User: The target is an SRPBCC family protein from Actinomycetes.

Target sequence: MATRSFELTTIVSAPPAGVIDFLADLSAHRGMHPYLQSAQVVARGTAADGEWAEWAVVERPRLGPLRYTIRFPARMTRVSPDSLEGRVRAAPGCYLRTTTTARATDVGTVVGEVTEVEAPLPLVAYMARHARLAHERTFSMLNAELARRS

Starting minibinder: DPYGLEIARDDKDGNIKTLIIELDEDGKIVRAEATDGFKGLLDFFEKNPKKMLLFYFIVSILFFQ

This is the structural model for those sequences.
């Protein structure tokens, strides 16, 4: 198993709690994830590090005459009102851990993400590249998505 | 059964060809179904579990958004 990491930052107009609430609710992400078919909570709990929800995420991309439907689990943990942890098990042995913070400033809410990718060595660079591209796209859309919902 | 993959092919004859695979936490097949157009692929995956997992990984990661 090998690891890679990356960091992203953006500024949004929504307050920190609104950012965390939106990011924690995977069912609300269709505006940023065109392949998202559904996301449903299958379990909830409280741990020492916060309240968590386990999600079954279903995506349905289409490529020519082939349609793919893929399901994977994700756990979203509300670490604090301004901090969220995501743990995505994208495939057996291939994991993402995302820590997101939202901090109010005089020019808006600074949203930061640290993502760690864990996968077998031959796969980790490919996974990290695609994860970073996907998260860059969602971060570019985040402010507009939050404004539409306020 | 936290993992699931379905492949569907649009068929101009009005038939939909499908492969459905569900995996457990360890990546072992716990349920599988295939129409005639995909029965060979299902047989291949059951006999080659590492290649099935590589395919699952590629599909999961390729469509990251």
């Amino acid at each position: 198993m090998a690891t890679r990491s990356f960091e992203l930052t953006t500024i949004v107009s929504a307050p920190p709690a609104g950012v965390i609430d939106f990011l924690a609710d995977l069912s609300a992400h269709r505006g940023m994830h065109p392949y998202l078919q559904s996301a449903q909570v299958v379990a909830r709990g409280t741990a020492a590090d916060g309240e968590w929800a386990e999600w079954a995420v279903v995506e349905r991309p289409r490529l020519g005459p082939l349609r793919y439907t893929i399901r994977f689990p994700a756990r979203m943990t509300r670490v604090s009102p301004d901090s969220l942890e995501g743990r995505v098990r994208a495939a057996p042995g291939c994991y993402l851990r995302t820590t997101t913070t939202a901090r109010a400033t005089d020019v808006g809410t600074v949203v930061g993400e640290v993502t760690e990718v864990e996968a077998p060595l031959p796969l980790v660079a490919y996974m990290a590249r695609h994860a970073r591209l996907a998260h860059e796209r969602t971060f570019s859309m985040l402010n507009a998505e939050l404004a539409r919902r306020s | 059964d936290p993992y699931g993959l379905e492949i569907a092919r649009d068929d101009k004859d009005g038939n939909i060809k499908t492969l459905i695979i569900e995996l457990d936490e360890d990546g072992k097949i716990v349920r599988a179904e295939a129409t005639d157009g995909f029965k060979g692929l299902l047989d291949f995956f059951e006999k080659n579990p590492k290649k099935m997992l590589l395919f699952y990984f590629i599909v999961s990661i390729l469509f990251f958004q």

Every structure and binding outcome here comes from computation, not experiment.

How does the binder mutation E6->L fare?

Model: Predicted affinity decreases sharply. Binder E6, in the first strand, pairs backbone to backbone with target T69, whereas the variant cannot be placed reliably on the target. Leucine has the same backbone groups, so that contact does not explain the loss.

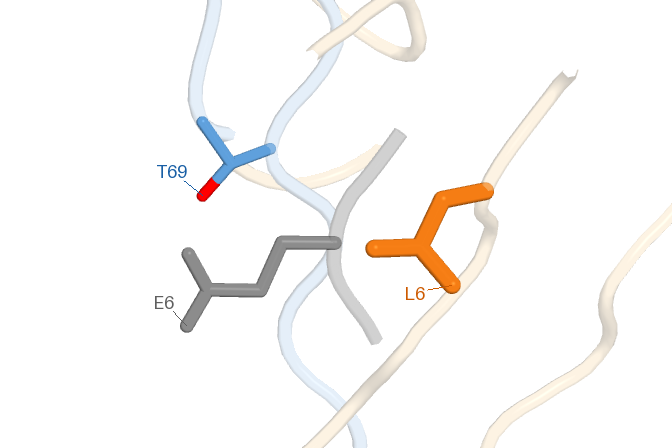
E6->L overlaid on the earlier pose beside target T69, with the old side chain gray, the new one orange and the target blue. Here and below, any dashes link polar atoms that lie close in one sampled model; some don't hold up in repeat predictions, and the text doesn't count them.

User: What about S60->V, in the second helix?

Model: It outperforms the start in silico and becomes the incumbent. Serine hydrogen-bonds to the backbone of target A90; valine instead rests against I70 and A90, suggesting that a compact hydrophobic group suits this spot. Nearby, binder F57 gains contact with target A91 and P92, while binder L53 leaves P92.

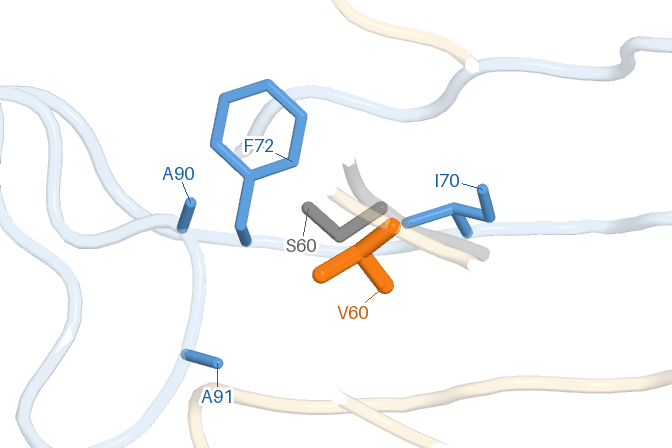
S60->V with target I70, F72, A90 and A91.

User: Keeping V60, what do D10->L and V59->M do together?

Model: The pair underperforms badly in silico. Leucine gives up D10's salt bridge to target R67 and finds no lasting partner, while methionine touches target Y68 as valine does. The missing charge pair is a plausible cause, but neither mutation is tested alone.

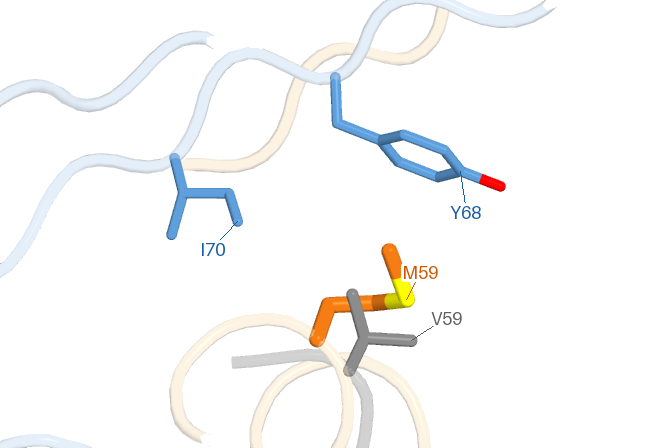
V59->M with target Y68 and I70.

User: And I7->E, in the first strand?

Model: There is a large decrease in predicted affinity. Binder I7 lies against target L66 and Y68, and with glutamate no dependable binding arrangement emerges. A charge is probably costly to bury against those side chains.

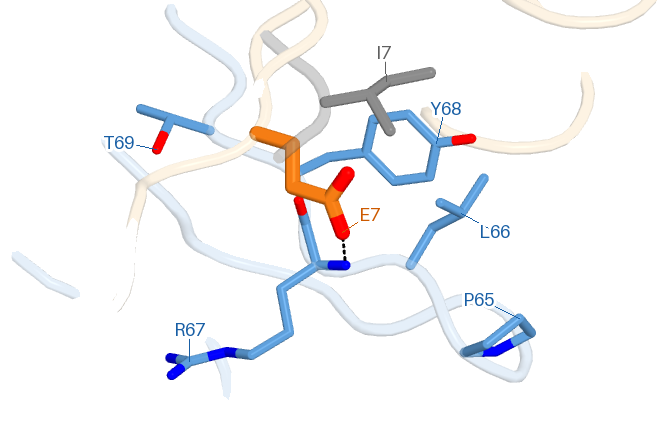
I7->E with target P65 through T69.

User: How does I61->S compare?

Model: It underperforms the incumbent in silico. From the second helix, isoleucine reaches the target's helical residues Y126, M127 and H130. Serine keeps Y126 and M127 but loses H130, and likely covers this largely nonpolar surface less well.

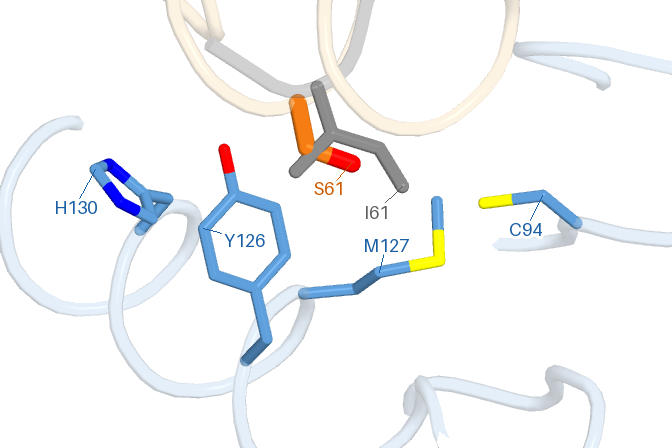
I61->S with target C94, Y126, M127 and H130.

User: What happens with L5->R?

Model: Predicted affinity decreases steeply. Binder L5 only grazes target Y68, T69 and I70, yet the arginine variant has no convincing placement. A long, charged side chain may disturb the pairing strand, though such light contacts leave the cause uncertain.

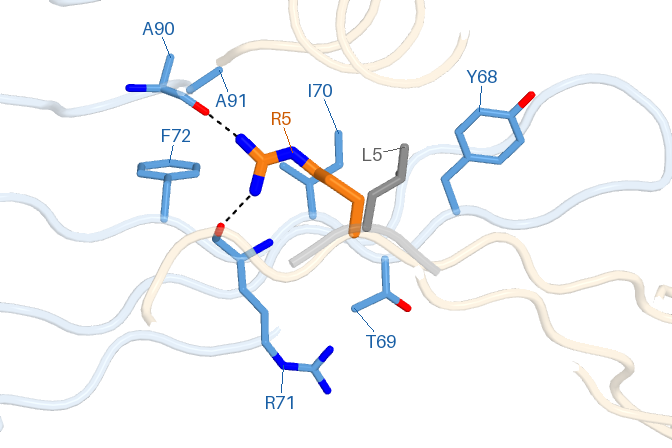
L5->R with target Y68 through F72, A90 and A91.

User: What about two loop mutations, P2->V and E25->R?

Model: Predicted affinity is essentially unchanged, so the incumbent stays. Valine takes over proline's contact with target P73. Arginine replaces a salt bridge to target R89 with neighboring positive charges, and binder D1 loses its backbone hydrogen bond to target R71. The E25 bridge seems dispensable, at least in this combination.

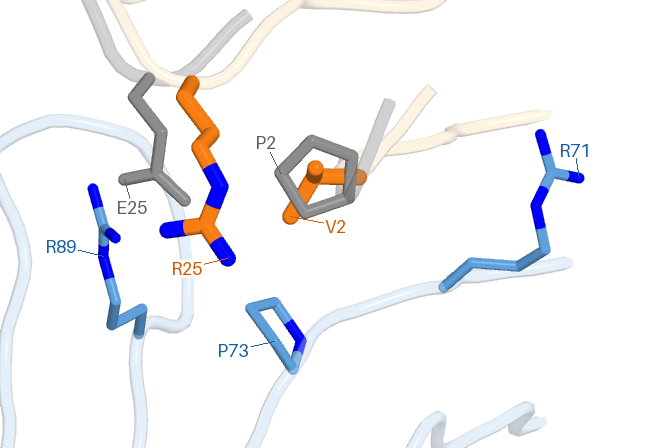
P2->V and E25->R with target R71, P73 and R89.

User: And I61->F?

Model: This variant underperforms in silico. The ring retains target Y126 and M127 and adds C94 and L123, but lets go of H130. Serine also loses H130, so isoleucine's particular shape may matter more than sheer bulk.

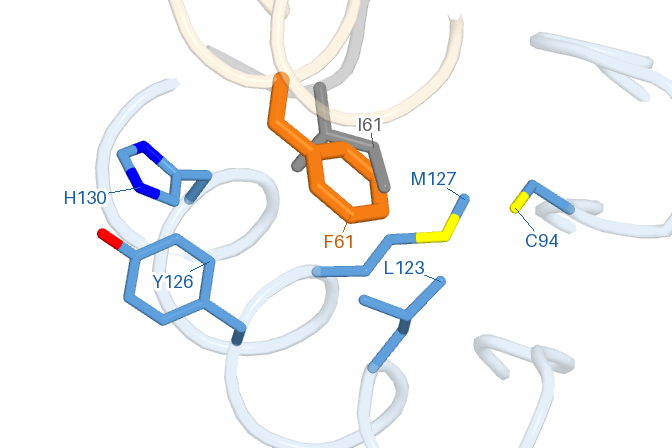
I61->F with target C94, L123, Y126, M127 and H130.

User: How does V60->L fare?

Model: It underperforms by a wide margin in silico. Leucine keeps target I70 and A90 and extends to C94, but binder F63 loses target Y35, binder F64 loses A90, and binder I58 loses its backbone hydrogen bond to target Y126. Alongside the serine result, this suggests a nonpolar site with little room to spare.

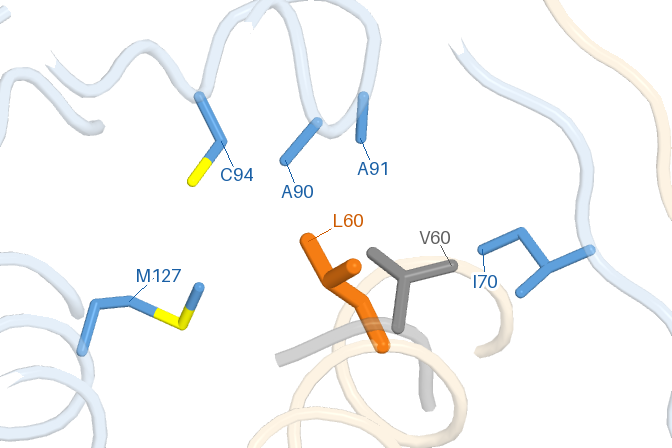
V60->L with target I70, A90, A91, C94 and M127.

User: What do P2->F and Q65->D do?

Model: Predicted affinity decreases. Phenylalanine merely brushes target R71, F72 and P73, where proline sits against P73. Binder Q65 hydrogen-bonds to target E59 and the backbones of Y35 and L36; aspartate trades these for a backbone hydrogen bond to H33 and brings negative charge near E59. Repulsion may contribute, but the two mutations' effects cannot be separated.

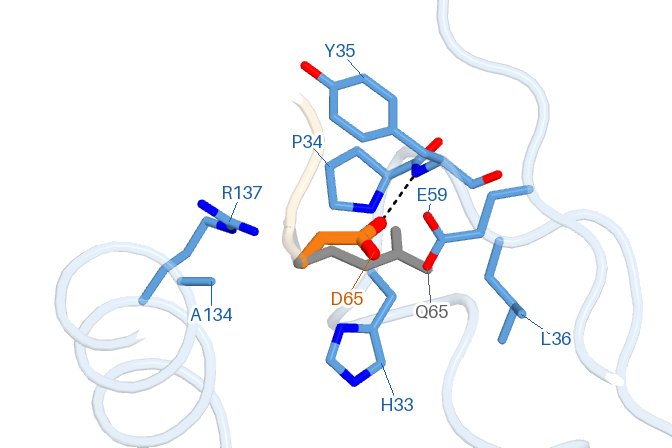
Q65->D with target H33 through L36, E59, A134 and R137.

User: What about D1->S?

Model: Predicted affinity increases, making this the new incumbent. Serine preserves aspartate's backbone hydrogen bond to target R71. Binder P2 gains backbone pairing with target F72, and binder F57 reaches target P120. The smaller, neutral residue may let the terminus settle along the target strand.

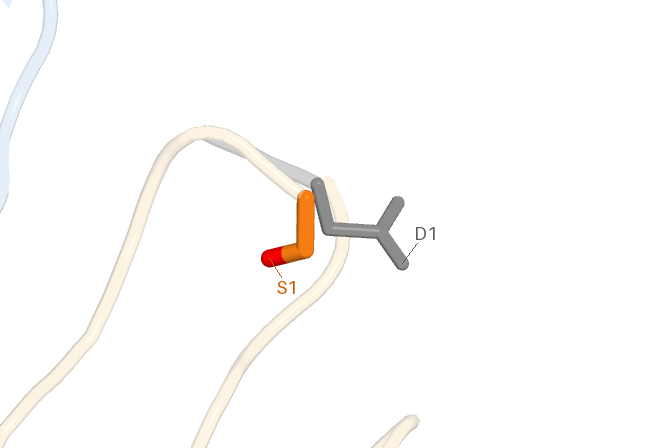
D1->S, with no target residue near enough to be drawn.

User: With S1 and V60 in place, how do Y3->H and E6->P perform?

Model: They underperform severely in silico, yielding no trustworthy complex. In the incumbent, Y3 lies across target P73 and R89 through P92 and hydrogen-bonds to R89, while E6 pairs with target T69. Proline lacks the amide hydrogen used in strand pairing, and histidine offers a smaller ring. However, leucine at position 6 also fares badly with that hydrogen intact, and neither mutation here is isolated.

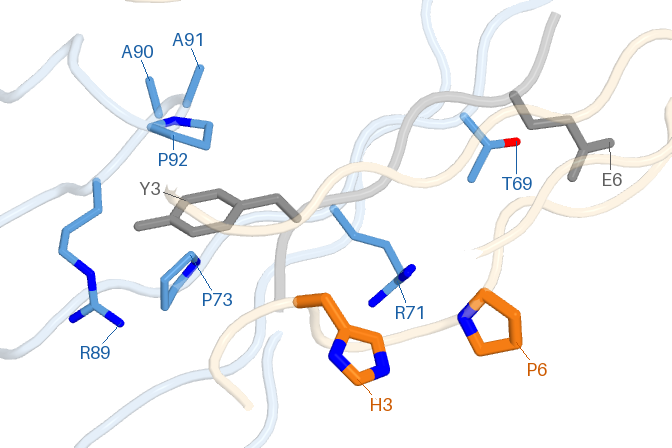
Y3->H and E6->P overlaid on the earlier pose, with target T69, R71, P73 and R89 through P92.

User: And G27->L with L62->Q?

Model: Predicted affinity decreases greatly. In a binder loop, L27 leans on target P92, which glycine hardly reaches. At helix position 62, the backbone hydrogen bond moves from target Y126 to H130, which glutamine also lies against. Binder F64 gains target F72 and V88, but binder L54 loses L123 and binder F57 loses P92 and C94. The helix may be seated differently, through either mutation or both.

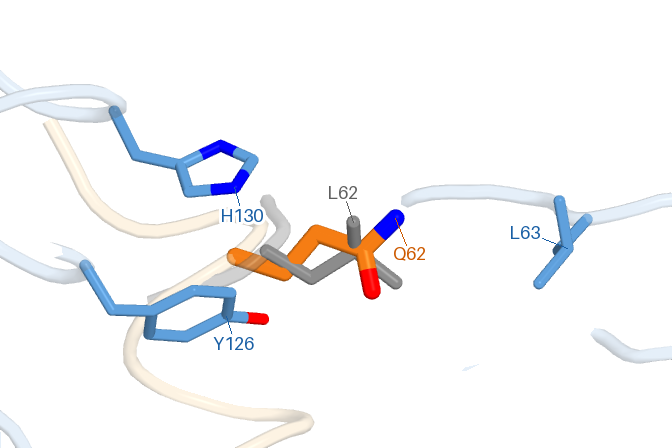
L62->Q with target L63, Y126 and H130.

User: What comes of K17->Q and F57->Q?

Model: This variant outperforms the incumbent in silico, and both mutations carry forward. Position 17, in the second strand, has no persistent target contact either way. Binder F57 touches target A91, P92, C94, P120 and L123; glutamine keeps C94 and L123 and hydrogen-bonds to the P92 backbone. Binder L53 and I58 gain packing against target P92 and Y126, respectively, though binder P2 loses its pairing with F72. Satisfying a loop's backbone group plausibly helps, but the credit belongs to the pair.

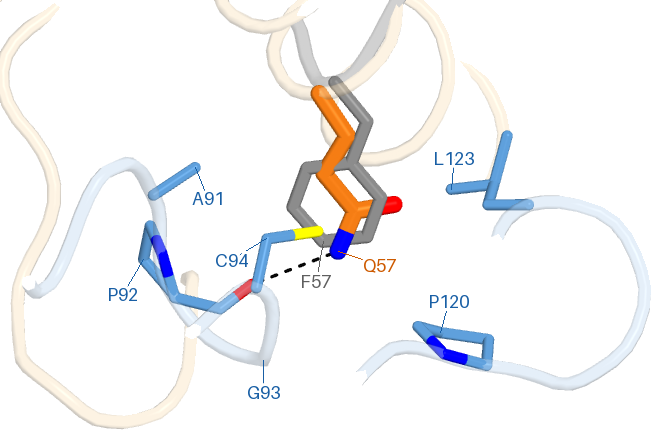
F57->Q with target A91 through C94, P120 and L123.

User: How about R9->F?

Model: Predicted affinity holds about level, and R9 stays. Both side chains lie against target L66, so the ring apparently offers no advantage over arginine's long hydrocarbon stem.

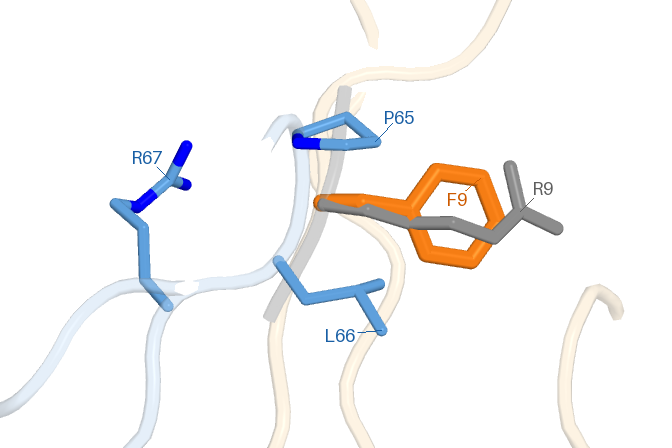
R9->F with target P65, L66 and R67.

User: What about Y3->E with I16->T?

Model: The variant roughly ties in silico, so neither mutation is kept. Glutamate retains target P73 and exchanges tyrosine's spread over R89 through P92 for a salt bridge to R89. Either residue at position 16 only skims target R67. Binder S1 and E22 lose their bonds to target R71, so gains and losses may cancel.

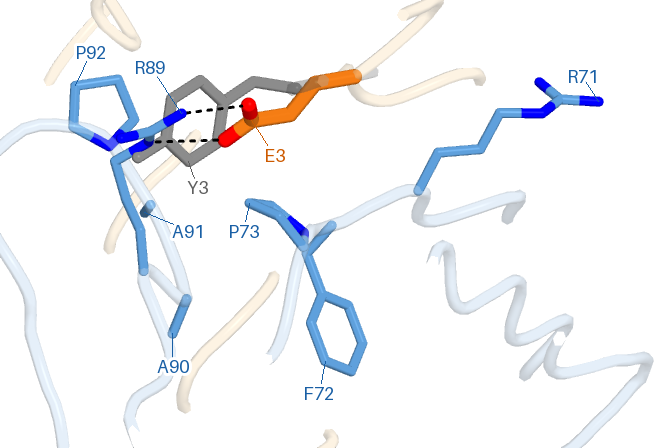
Y3->E with target R71 through P73 and R89 through P92.

User: Which design ranks highest, and what does this target want from a binder?

Model: The design carrying D1->S, K17->Q, F57->Q and S60->V ranks highest. It far outperforms the start in silico and has a confidently predicted interface.

Final sequence: SPYGLEIARDDKDGNIQTLIIELDEDGKIVRAEATDGFKGLLDFFEKNPKKMLLFYQIVVILFFQ

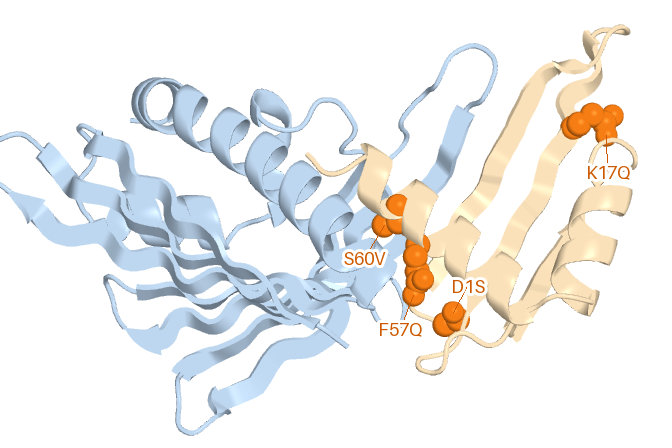
The final complex, with the target pale blue, the binder pale orange and side chains that differ from the start as orange spheres.

The predictions favor a binder strand whose G4, E6 and A8 backbones pair with target R71, T69 and R67. Along it, they favor keeping hydrophobic L5 and I7, glutamate at 6 and possibly acidic D10 opposite target R67, with serine at the terminus. Position 9 accepts a ring, and positions 3 and 25 tolerate a change of charge in the combinations tried.

On the binder helix, they favor closely fitted nonpolar side chains: valine at 60 against target I70 and A90, and isoleucine at 61 against Y126, M127 and H130. Binder F63 and F64 add broad aromatic contact, though neither is varied. Glutamines at 57 and 65 supply hydrogen bonds to target loop backbones, with support only from paired mutations.

The predictions disfavor arginine at 5, leucine at 6, glutamate at 7, and the smaller or bulkier alternatives tried at 60 and 61. Less certainly, they argue against proline in the pairing strand, L27 together with Q62, and an acid beside target E59.